The target is a cache domain-containing protein from Aestuariivirga sp., possibly a single domain of it.

Target sequence: MIEVINRRRVMAIGAVATLAVAGFSLKAEAGTEDQAKAMVAKAIALYDEKGDAAFKVFGEGKASGFLEGDVYIVVQSRGPEGKVLAHAANAKLDGVMLDTIADPSGKKFGTLMSAEATEAGGWFDYEWPDPSTGKLGDKKSWAVLHKDLVFIAGFYVH

Starting binder, a 64-residue minibinder and the first reference: MTKDELLAEIAKLADDAEDFMNFFILFNAKQKKKTGKEIPGMKQLTRKGLKEVLAFVKEVKAAE

Computed backbone of the complex, before any changes:
């Protein structure tokens, strides 16, 4: 058994990694900031290609690659009637108004991200169910404003 | 019952943490529609508030 795992660190050190290292092996681990950002970028690219038809694909979650481990996409609208448009881990939230969703402490993180997300992106912290464990976890989410929607993916701090 | 015991009873009715949080979201939506007021976050609810959530969840599960 060859120690292929050592090659993952080349990409984490941050210079240009070769394709032969296949930094893709790193993607099998618990979620990271880079994975959250990559998930959002992938979702935005699909949305730019397909428009609202992308929401169905996001909702397929694991089958479509928009839920990977503890990293998954959420897309929401903005404004006083802001709502979840697609949730890759929990389709029961699709269409739910953001102002009825809060973490255990009462933090309305969706409303906050709707108000504060920028095109450059930003990080938000809250407690939320972790689909990889089935338990509440501390989620760190990357949120990007794009075409008046907020694209969100995060990971759980262990 | 303490608040922790009430939370544990509610958690026993949930399939996972997602289902557990859905109970509070659905109850909040119902209360907001009925009274015009949102409920506090889960950690801020009183024992009376948690008893109301538990009763709601039992009704939802019985209707399934």
């Amino acid at each position: 058994m060859i120690e292929v795992i050592n090659r993952r660190r080349v990409m984490a050190i941050g210079a240009v990694a070769t394709l032969a290292v296949a930094g893709f092996s790193l993607k099998a681990e618990a979620g990271t900031e880079d994975q959250a950002k990559a998930m959002v970028a992938k979702a935005i690219a699909l949305y730019d290609e397909k428009g609202d038809a992308a929401f169905k694909v996001f909702g397929e979650g694991k089958a479509s690659g928009f839920l990977e481990g503890d990293v998954y996409i959420v897309v929401q609208s903005r404004g006083p009637e802001g709502k979840v448009l697609a949730h890759a881990a929990n389709a029961k939230l699709d269409g739910v108004m953001l102002d009825t969703i809060a973490d255990p402490s009462g933090k309305k993180f969706g409303t906050l991200m709707s108000a504060e997300a920028t095109e450059a992106g930003g990080w938000f912290d809250y407690e939320w169910p972790d689909p990889s464990t089935g338990k509440l976890g501390d989620k760190k989410s990357w949120a990007v404003l794009h075409k008046d929607l907020v694209f969100i993916a995060g990971f759980y701090v262990h | 019952m303490t608040k922790d015991e009430l939370l544990a009873e509610i958690a026993k009715l949930a399939d996972d943490a997602e289902d557990f949080m859905n109970f509070f979201i659905l109850f909040n939506a119902k209360q907001k529609k009925k009274t015009g007021k949102e409920i506090p976050g889960m950690k801020q609810l009183t024992r009376k508030g948690l008893k109301e959530v538990l009763a709601f969840v039992k009704e939802v599960k019985a209707a399934e």

Every structure and every binding outcome described here is a computational prediction; none has been measured in a laboratory.

Trial 1 takes up M21F/M42L: a worse binder, by prediction. Met21 lies in the binder's second helix and Met42 in the loop that follows it. The pose is not resolved with confidence before or after the change, so no contact can be credited or blamed. Both mutations keep a nonpolar side chain but change its shape: Phe is rigid and aromatic, Leu branched and shorter than Met. Which of the two matters more is unknown, and the reference stays as it was.

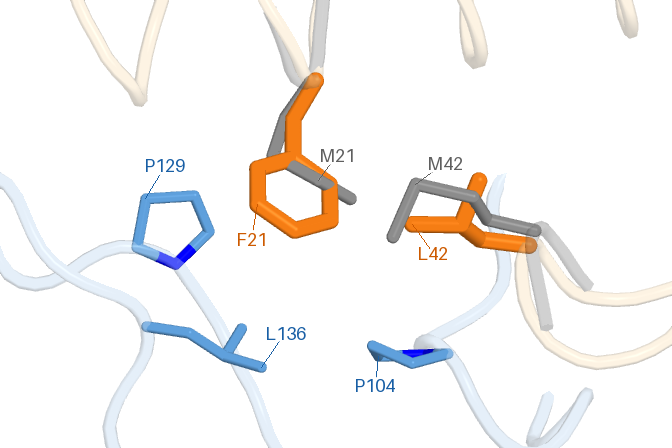
M21F/M42L in close-up, with the old side chains gray, the new ones orange and the target's Pro104, Pro129 and Leu136 blue. Here and below, any dashes link polar atoms that lie close in one sampled model; the description keeps to bonds found in a majority of the models.

Trial 2 returns to the starting binder. If it takes on K32E/G41Q, its engagement with the target will likely be impaired. Position 32 is in the second helix, and K32E reverses its charge from positive to negative. Position 41 is in the following loop, where G41Q adds a long polar side chain to a residue that had none. Neither version gives a dependable pose, so the contacts cannot explain the result or divide it between the two mutations. The reference is kept.

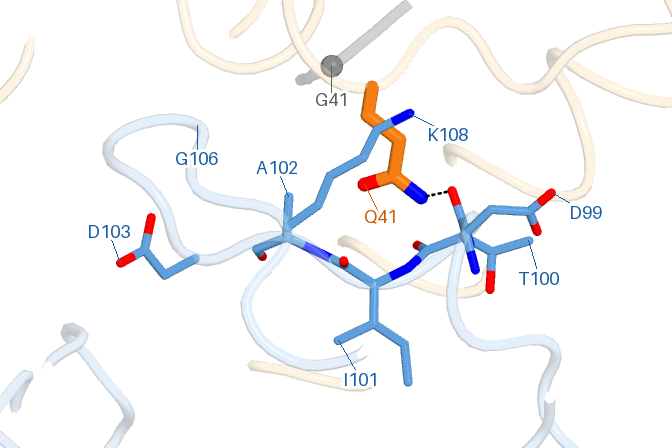
G41Q in close-up, with the target's Asp99, Thr100, Ile101, Ala102, Asp103, Gly106 and Lys108.

Trial 3 makes one change in the same loop. Predicted affinity class for I39L: unaltered. Ile and Leu are equally nonpolar and nearly the same size, differing in where the side chain branches, so a small effect is plausible. The pose remains uncertain, and no contact with the target can be assigned to either residue. The reference is not replaced.

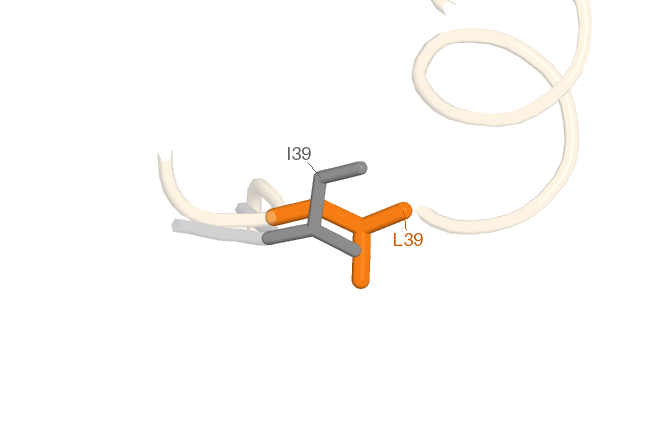
I39L in close-up, with no target residue near enough to be drawn.

Trial 4 revisits the second helix with K32Q: no change in predicted binding. The mutation removes the positive charge of Lys32 but keeps a long, polar side chain. Trial 2 placed a negative charge here, though alongside a second mutation, so the two results cannot be compared cleanly. With no reliable pose, what Lys32 does at the interface stays open. The starting binder remains the reference.

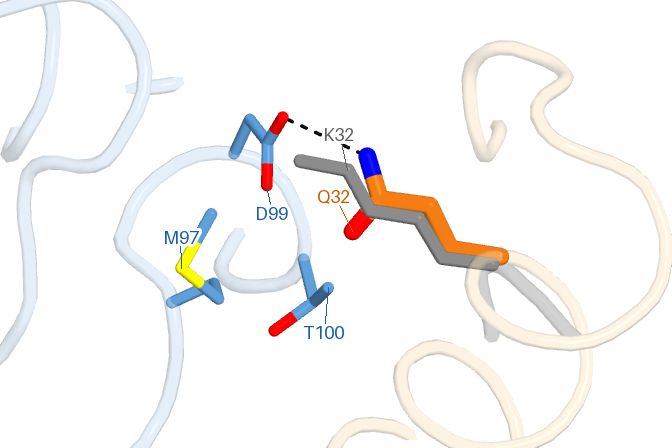
K32Q in close-up, with the target's Met97, Asp99 and Thr100.

Trial 5 moves to the start of the second helix. If the binder takes on A17K, its engagement with the target will likely be impaired. A small, nonpolar side chain gives way to a long, positively charged one. The mutation stands alone, so the predicted loss belongs to it, but the unresolved pose does not show what the Lys meets. A lack of room for the larger side chain is one possible reason. The reference does not change.

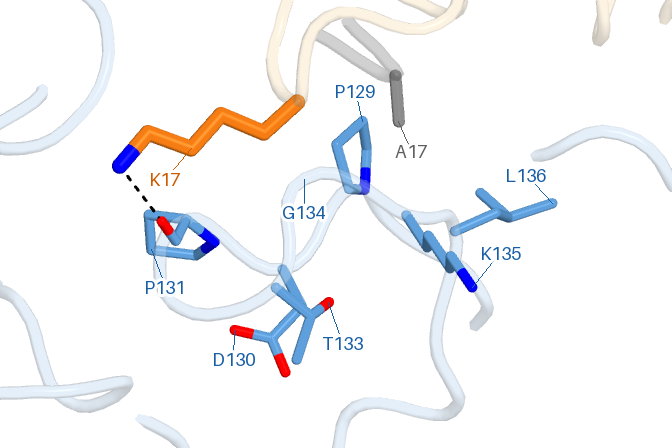
A17K in close-up, with the target's Pro129, Asp130, Pro131, Thr133, Gly134, Lys135 and Leu136.

Trial 6 replaces an acidic residue in the loop after the second helix. Predicted affinity class for E38L: greatly improved. The complex now has a confident pose, in which the binder's Leu38 rests against the target's Asp99 and Thr100. The old contacts of Glu38 are unknown, but a negative charge would be poorly suited to a place beside Asp99, which is itself acidic. Leu removes that charge and offers a nonpolar surface. As a single mutation, E38L accounts for the whole predicted gain, and it is carried forward in the new reference.

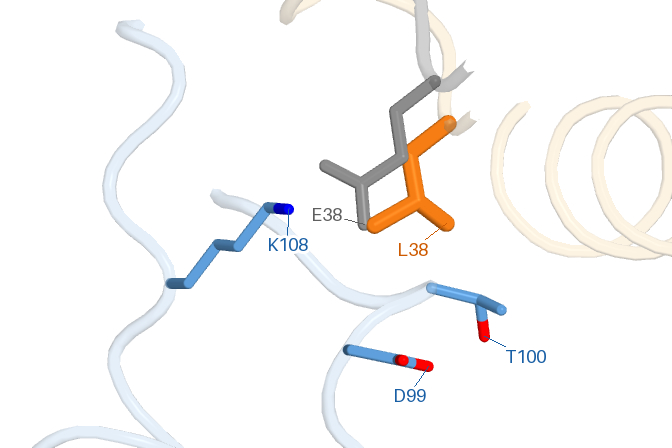
E38L in close-up, with the target's Asp99, Thr100 and Lys108.

Trial 7 tests N28D/M42H: a much worse binder, by prediction. In the reference, the side chain of Asn28, in the second helix, hydrogen-bonds to the backbone of the target's Thr100. Asp28 still touches Thr100 but loses that bond, forming a salt bridge with the target's Lys108 instead. In the loop, His42 keeps Met42's contact with Pro104 and adds a backbone-to-backbone hydrogen bond there, while the binder's Gln44 gains contact with Ser105. The new salt bridge may not repay the lost hydrogen bond, but the effect of M42H cannot be separated out. Neither mutation is kept.

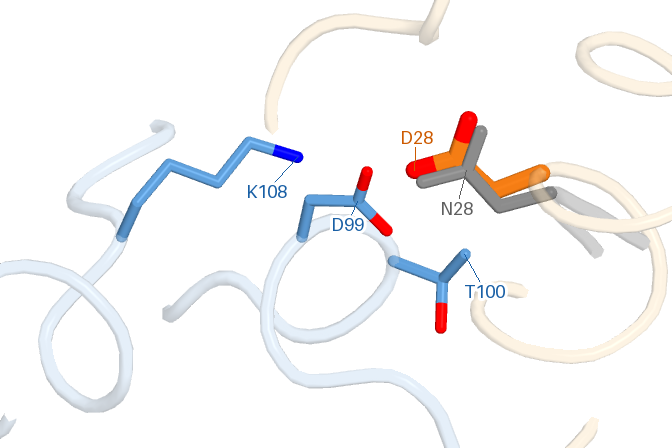
N28D in close-up, with the target's Asp99, Thr100 and Lys108.

Trial 8 changes the same loop position and one in the third helix. If the binder takes on M42I/K51E, its engagement with the target will likely be enhanced. Ile42 keeps the nonpolar contact with the target's Pro104 and gains a backbone-to-backbone hydrogen bond with it. Position 51 has no steady contact with the target as either Lys or Glu. The visible change is therefore at 42, where a compact nonpolar residue seems well suited to Pro104, though the contribution of K51E is not isolated. Both mutations enter the new reference.

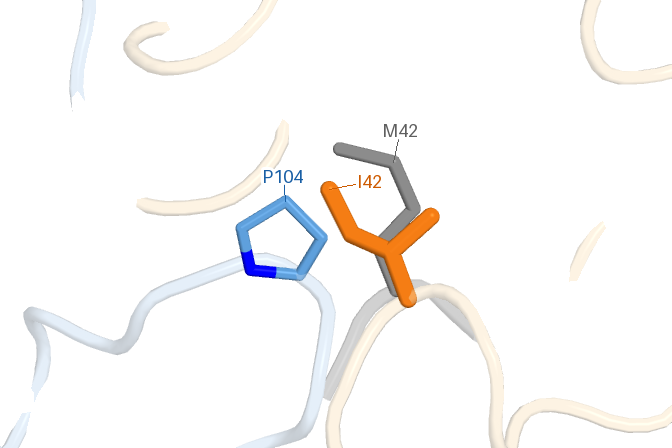
M42I in close-up, with the target's Pro104.

Trial 9 alters two positions in the second helix. Predicted affinity class for E18Q/F20Y: improved. Glu18 hydrogen-bonds to the target's Asn90 and lies against Asn90 and Pro129. Gln18 keeps both neighbors, but its side chain hydrogen-bonds to the backbone of Ala89 instead. Residue 20 has no steady contact with the target before or after. One hydrogen bond simply replaces another, so the contacts do not clearly explain the gain, nor can it be assigned to one mutation. The pair is carried forward.

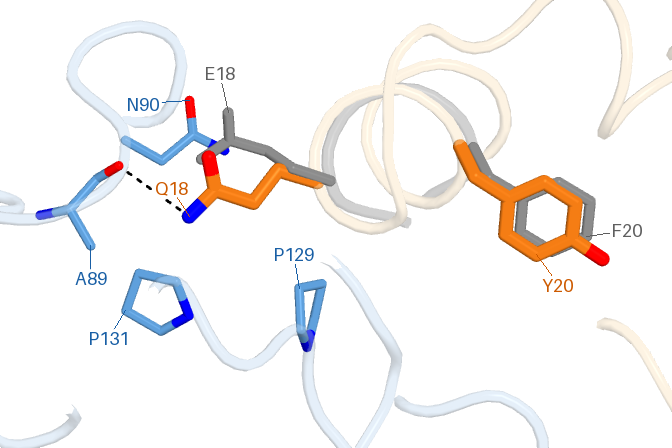
E18Q/F20Y in close-up, with the target's Ala89, Asn90, Pro129 and Pro131.

Trial 10 examines D16A/A17K: a much worse binder, by prediction. In the reference, Asp16, in the loop before the second helix, only grazes the target's Gly134. Ala17 does more: it sits against Pro129, Lys135 and Leu136 and shares a backbone-to-backbone hydrogen bond with Gly134. The mutated complex has no trustworthy pose, so the fate of these contacts is unknown. A long, charged Lys is probably too large for Ala17's place, which agrees with the predicted loss for A17K alone in trial 5. The reference stands.

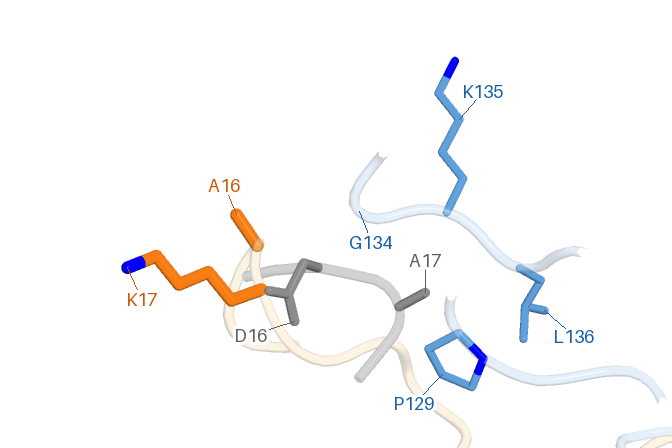
D16A/A17K in close-up, with the target's Pro129, Gly134, Lys135 and Leu136.

Trial 11 combines a helix mutation with a loop mutation. If the binder takes on Q18T/I42F, its engagement with the target will likely be impaired. Thr18 still meets the target's Asn90 but loses Gln18's contact with Pro129 and its hydrogen bond to the backbone of Ala89, plausibly because Thr is shorter. Phe42 keeps both the contact and the backbone hydrogen bond with Pro104, and also reaches Leu136. Elsewhere, the binder's Ile25 gains Leu93 while Met21 loses Trp128. The added contacts do not bring a predicted gain, and the reference is retained.

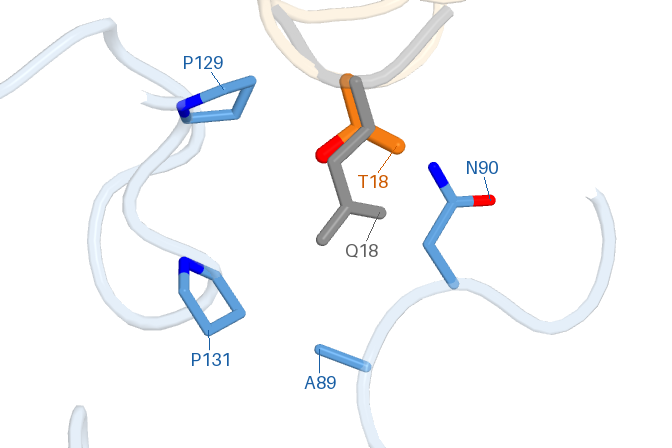
Q18T in close-up, with the target's Ala89, Asn90, Pro129 and Pro131.

Trial 12 alters two contact residues of the second helix. Predicted affinity class for A17L/I25K: severely compromised. The reference has Ala17 against the target's Pro129, Lys135 and Leu136, and Ile25 against Ile101 and Trp128. Leu17 is larger but still nonpolar; Lys25 brings a positive charge to a largely nonpolar setting, a likely source of trouble. No dependable pose remains to show how either fits, and the two effects cannot be separated. Both mutations are dropped.

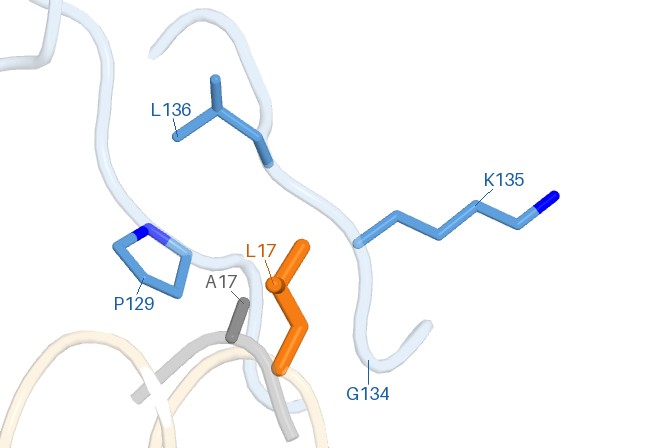
A17L in close-up, with the target's Pro129, Gly134, Lys135 and Leu136.

Trial 13 pairs A17N/G41Q: a much worse binder, by prediction. Asn17 is polar and larger than the Ala that fits against Pro129, Lys135 and Leu136 of the target. Gly41, in the loop, has only marginal contact with Pro104 and Gly106, and Gln gives it a long side chain. The resulting pose is too uncertain to read. Lys, Leu and Asn at position 17 all accompany predicted losses, which suggests that size matters there, although only Lys has been tried alone. The reference is unchanged.

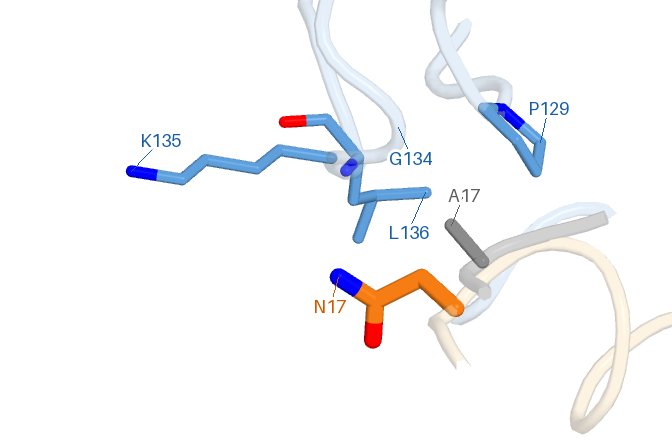
A17N in close-up, with the target's Pro129, Gly134, Lys135 and Leu136.

Trial 14 changes one residue in the first helix and one in the second. If the binder takes on A11R/A29V, its engagement with the target will likely be enhanced. Ala29 makes only slight contact with the target's Thr100; the larger, nonpolar Val29 rests firmly against it. Residue 11 has no steady contact as Ala or Arg. Nearby, the binder's Asn22 gains contact with Lys92 and Ile25 with Leu93. The fuller contact of Val29 offers a plausible reason, but A11R is not tested separately. Both join the new reference.

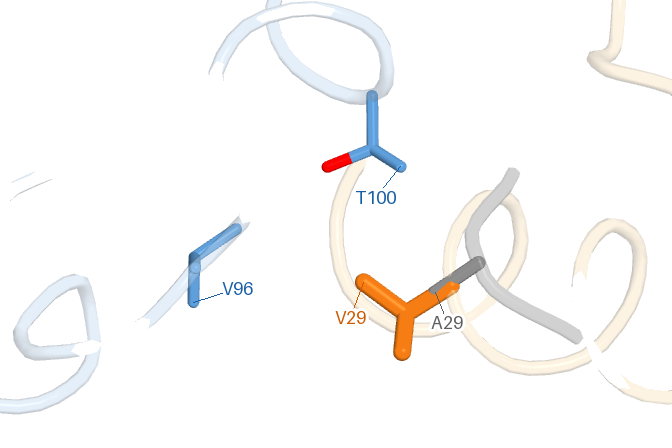
A29V in close-up, with the target's Val96 and Thr100.

Trial 15 targets neighboring residues in the second helix. Predicted affinity class for N28D/V29P: badly compromised. The reference has Asn28 hydrogen-bonded to the backbone of the target's Thr100, with Val29 against the same residue. Asp28 adds a negative charge, and Pro29 puts a residue that usually disrupts helices inside one. That disruption is a likely cause, but the complex has no confident pose and the mutations are not separated. The reference keeps Asn28 and Val29.

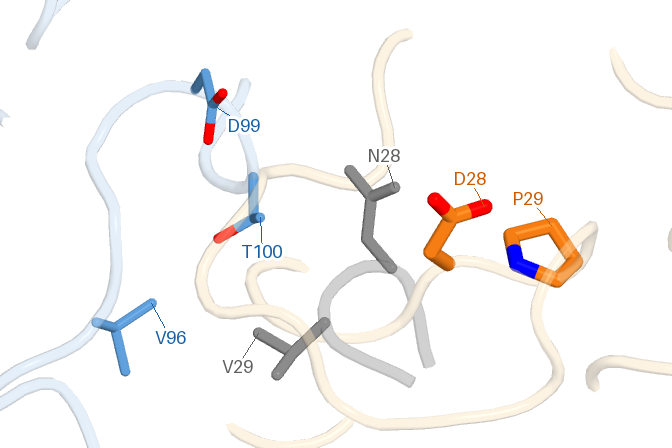
N28D/V29P in close-up, with the target's Val96, Asp99 and Thr100.

Trial 16 makes a single change in the loop between the first two helices, A14S: no change in predicted binding. Ser is only slightly larger than Ala, though more polar. Neither has a steady contact with the target, which is consistent with the result. Ala14 stays in the reference.

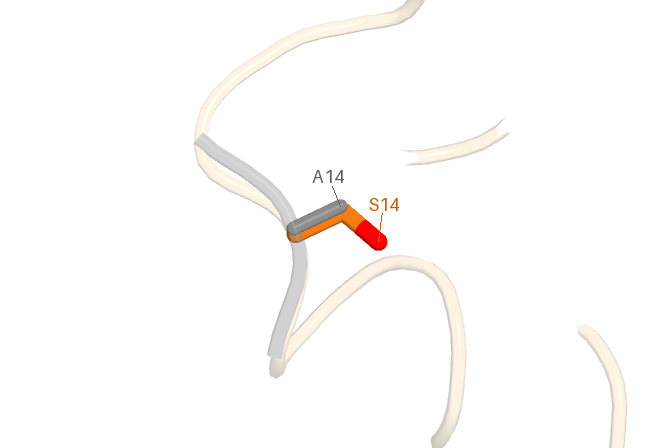
A14S in close-up, with no target residue near enough to be drawn.

Trial 17 alters two residues in the loop after the second helix. If the binder takes on L38A/G41E, its engagement with the target will likely be impaired. Ala38 keeps Leu38's contact with the target's Thr100 but loses Asp99, while Glu41 gains Gly106 and a salt bridge with Lys108. The binder's Val29 also gains Val96, and Pro40 gains Thr100 and Ile101, but Met21 loses Asp103, Trp128 and Leu136. The smaller nonpolar surface of Ala38 may contribute to the loss, though G41E is not isolated. The reference remains in place.

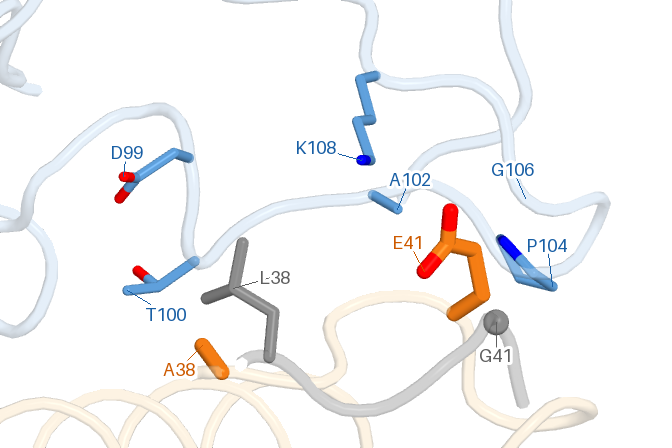
L38A/G41E in close-up, with the target's Asp99, Thr100, Ala102, Pro104, Gly106 and Lys108.

Trial 18 joins a helix mutation to a loop mutation. Predicted affinity class for F23L/I39L: improved. Residue 23, in the second helix, has no steady contact with the target as Phe or Leu; Leu39 comes only marginally near Lys108. The binder's Gln44 gains Ser105, while Met21 loses Asp103 and Ile25 loses Leu93. These mixed changes do not explain the gain. I39L alone made no predicted difference in trial 3, but that was in the starting binder, so F23L cannot be given sole credit. Both mutations are carried forward.

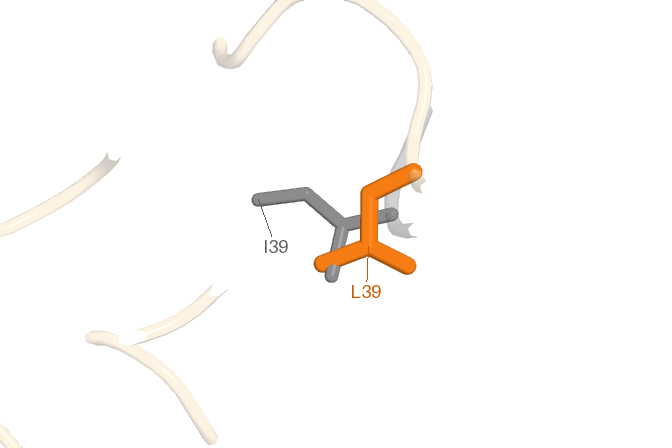
I39L in close-up, with no target residue near enough to be drawn.

The binder from trial 18 is the overall best, with predicted binding far better than the starting design's.

Final binder: MTKDELLAEIRKLADDAQDYMNLFILFNVKQKKKTGKLLPGIKQLTRKGLEEVLAFVKEVKAAE

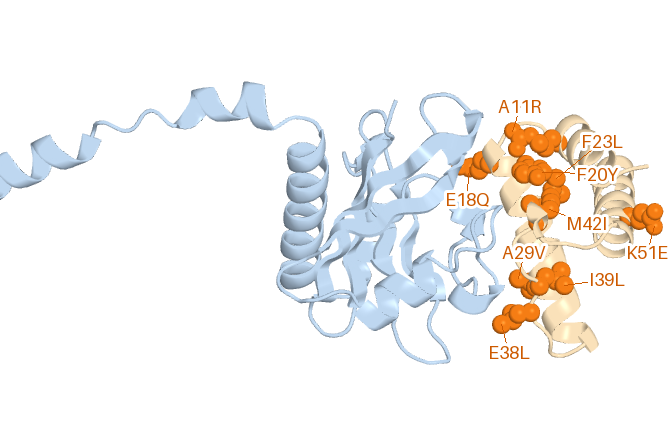
The whole final complex, with the target pale blue, the binder pale orange and the side chains that differ from the start shown as orange spheres.

For this target, the predictions favor a binder whose second helix and following loop carry the interface. Position 17 favors a small residue: Ala fits beside Pro129, Lys135 and Leu136, while every larger replacement tried accompanies a loss. Met21 and Ile25 supply nonpolar contacts, including with Trp128, and a charge at 25 is best avoided. Position 18 favors a side chain long enough to meet both Asn90 and Pro129, as Gln does. Asn28 is worth keeping for its hydrogen bond to the Thr100 backbone; Asp fares badly there, though always with another mutation. Val29 suits Thr100, and proline is a poor choice within this helix.

In the loop, Leu38 has the clearest support: replacing Glu with this nonpolar residue gives a large predicted gain on its own. Ile42 is favored beside Pro104, with less certainty because its trials are paired. Gly41 is best left alone, since Gln and Glu there appear only in weaker combinations. Lys32 forms a salt bridge with Asp99 in the final model, so a positive charge looks sensible, although K32Q made no difference in the unresolved starting complex. The gains that came with changes at 11, 20, 23 and 51, which lack steady contacts, remain unexplained and are weaker guides for a new design.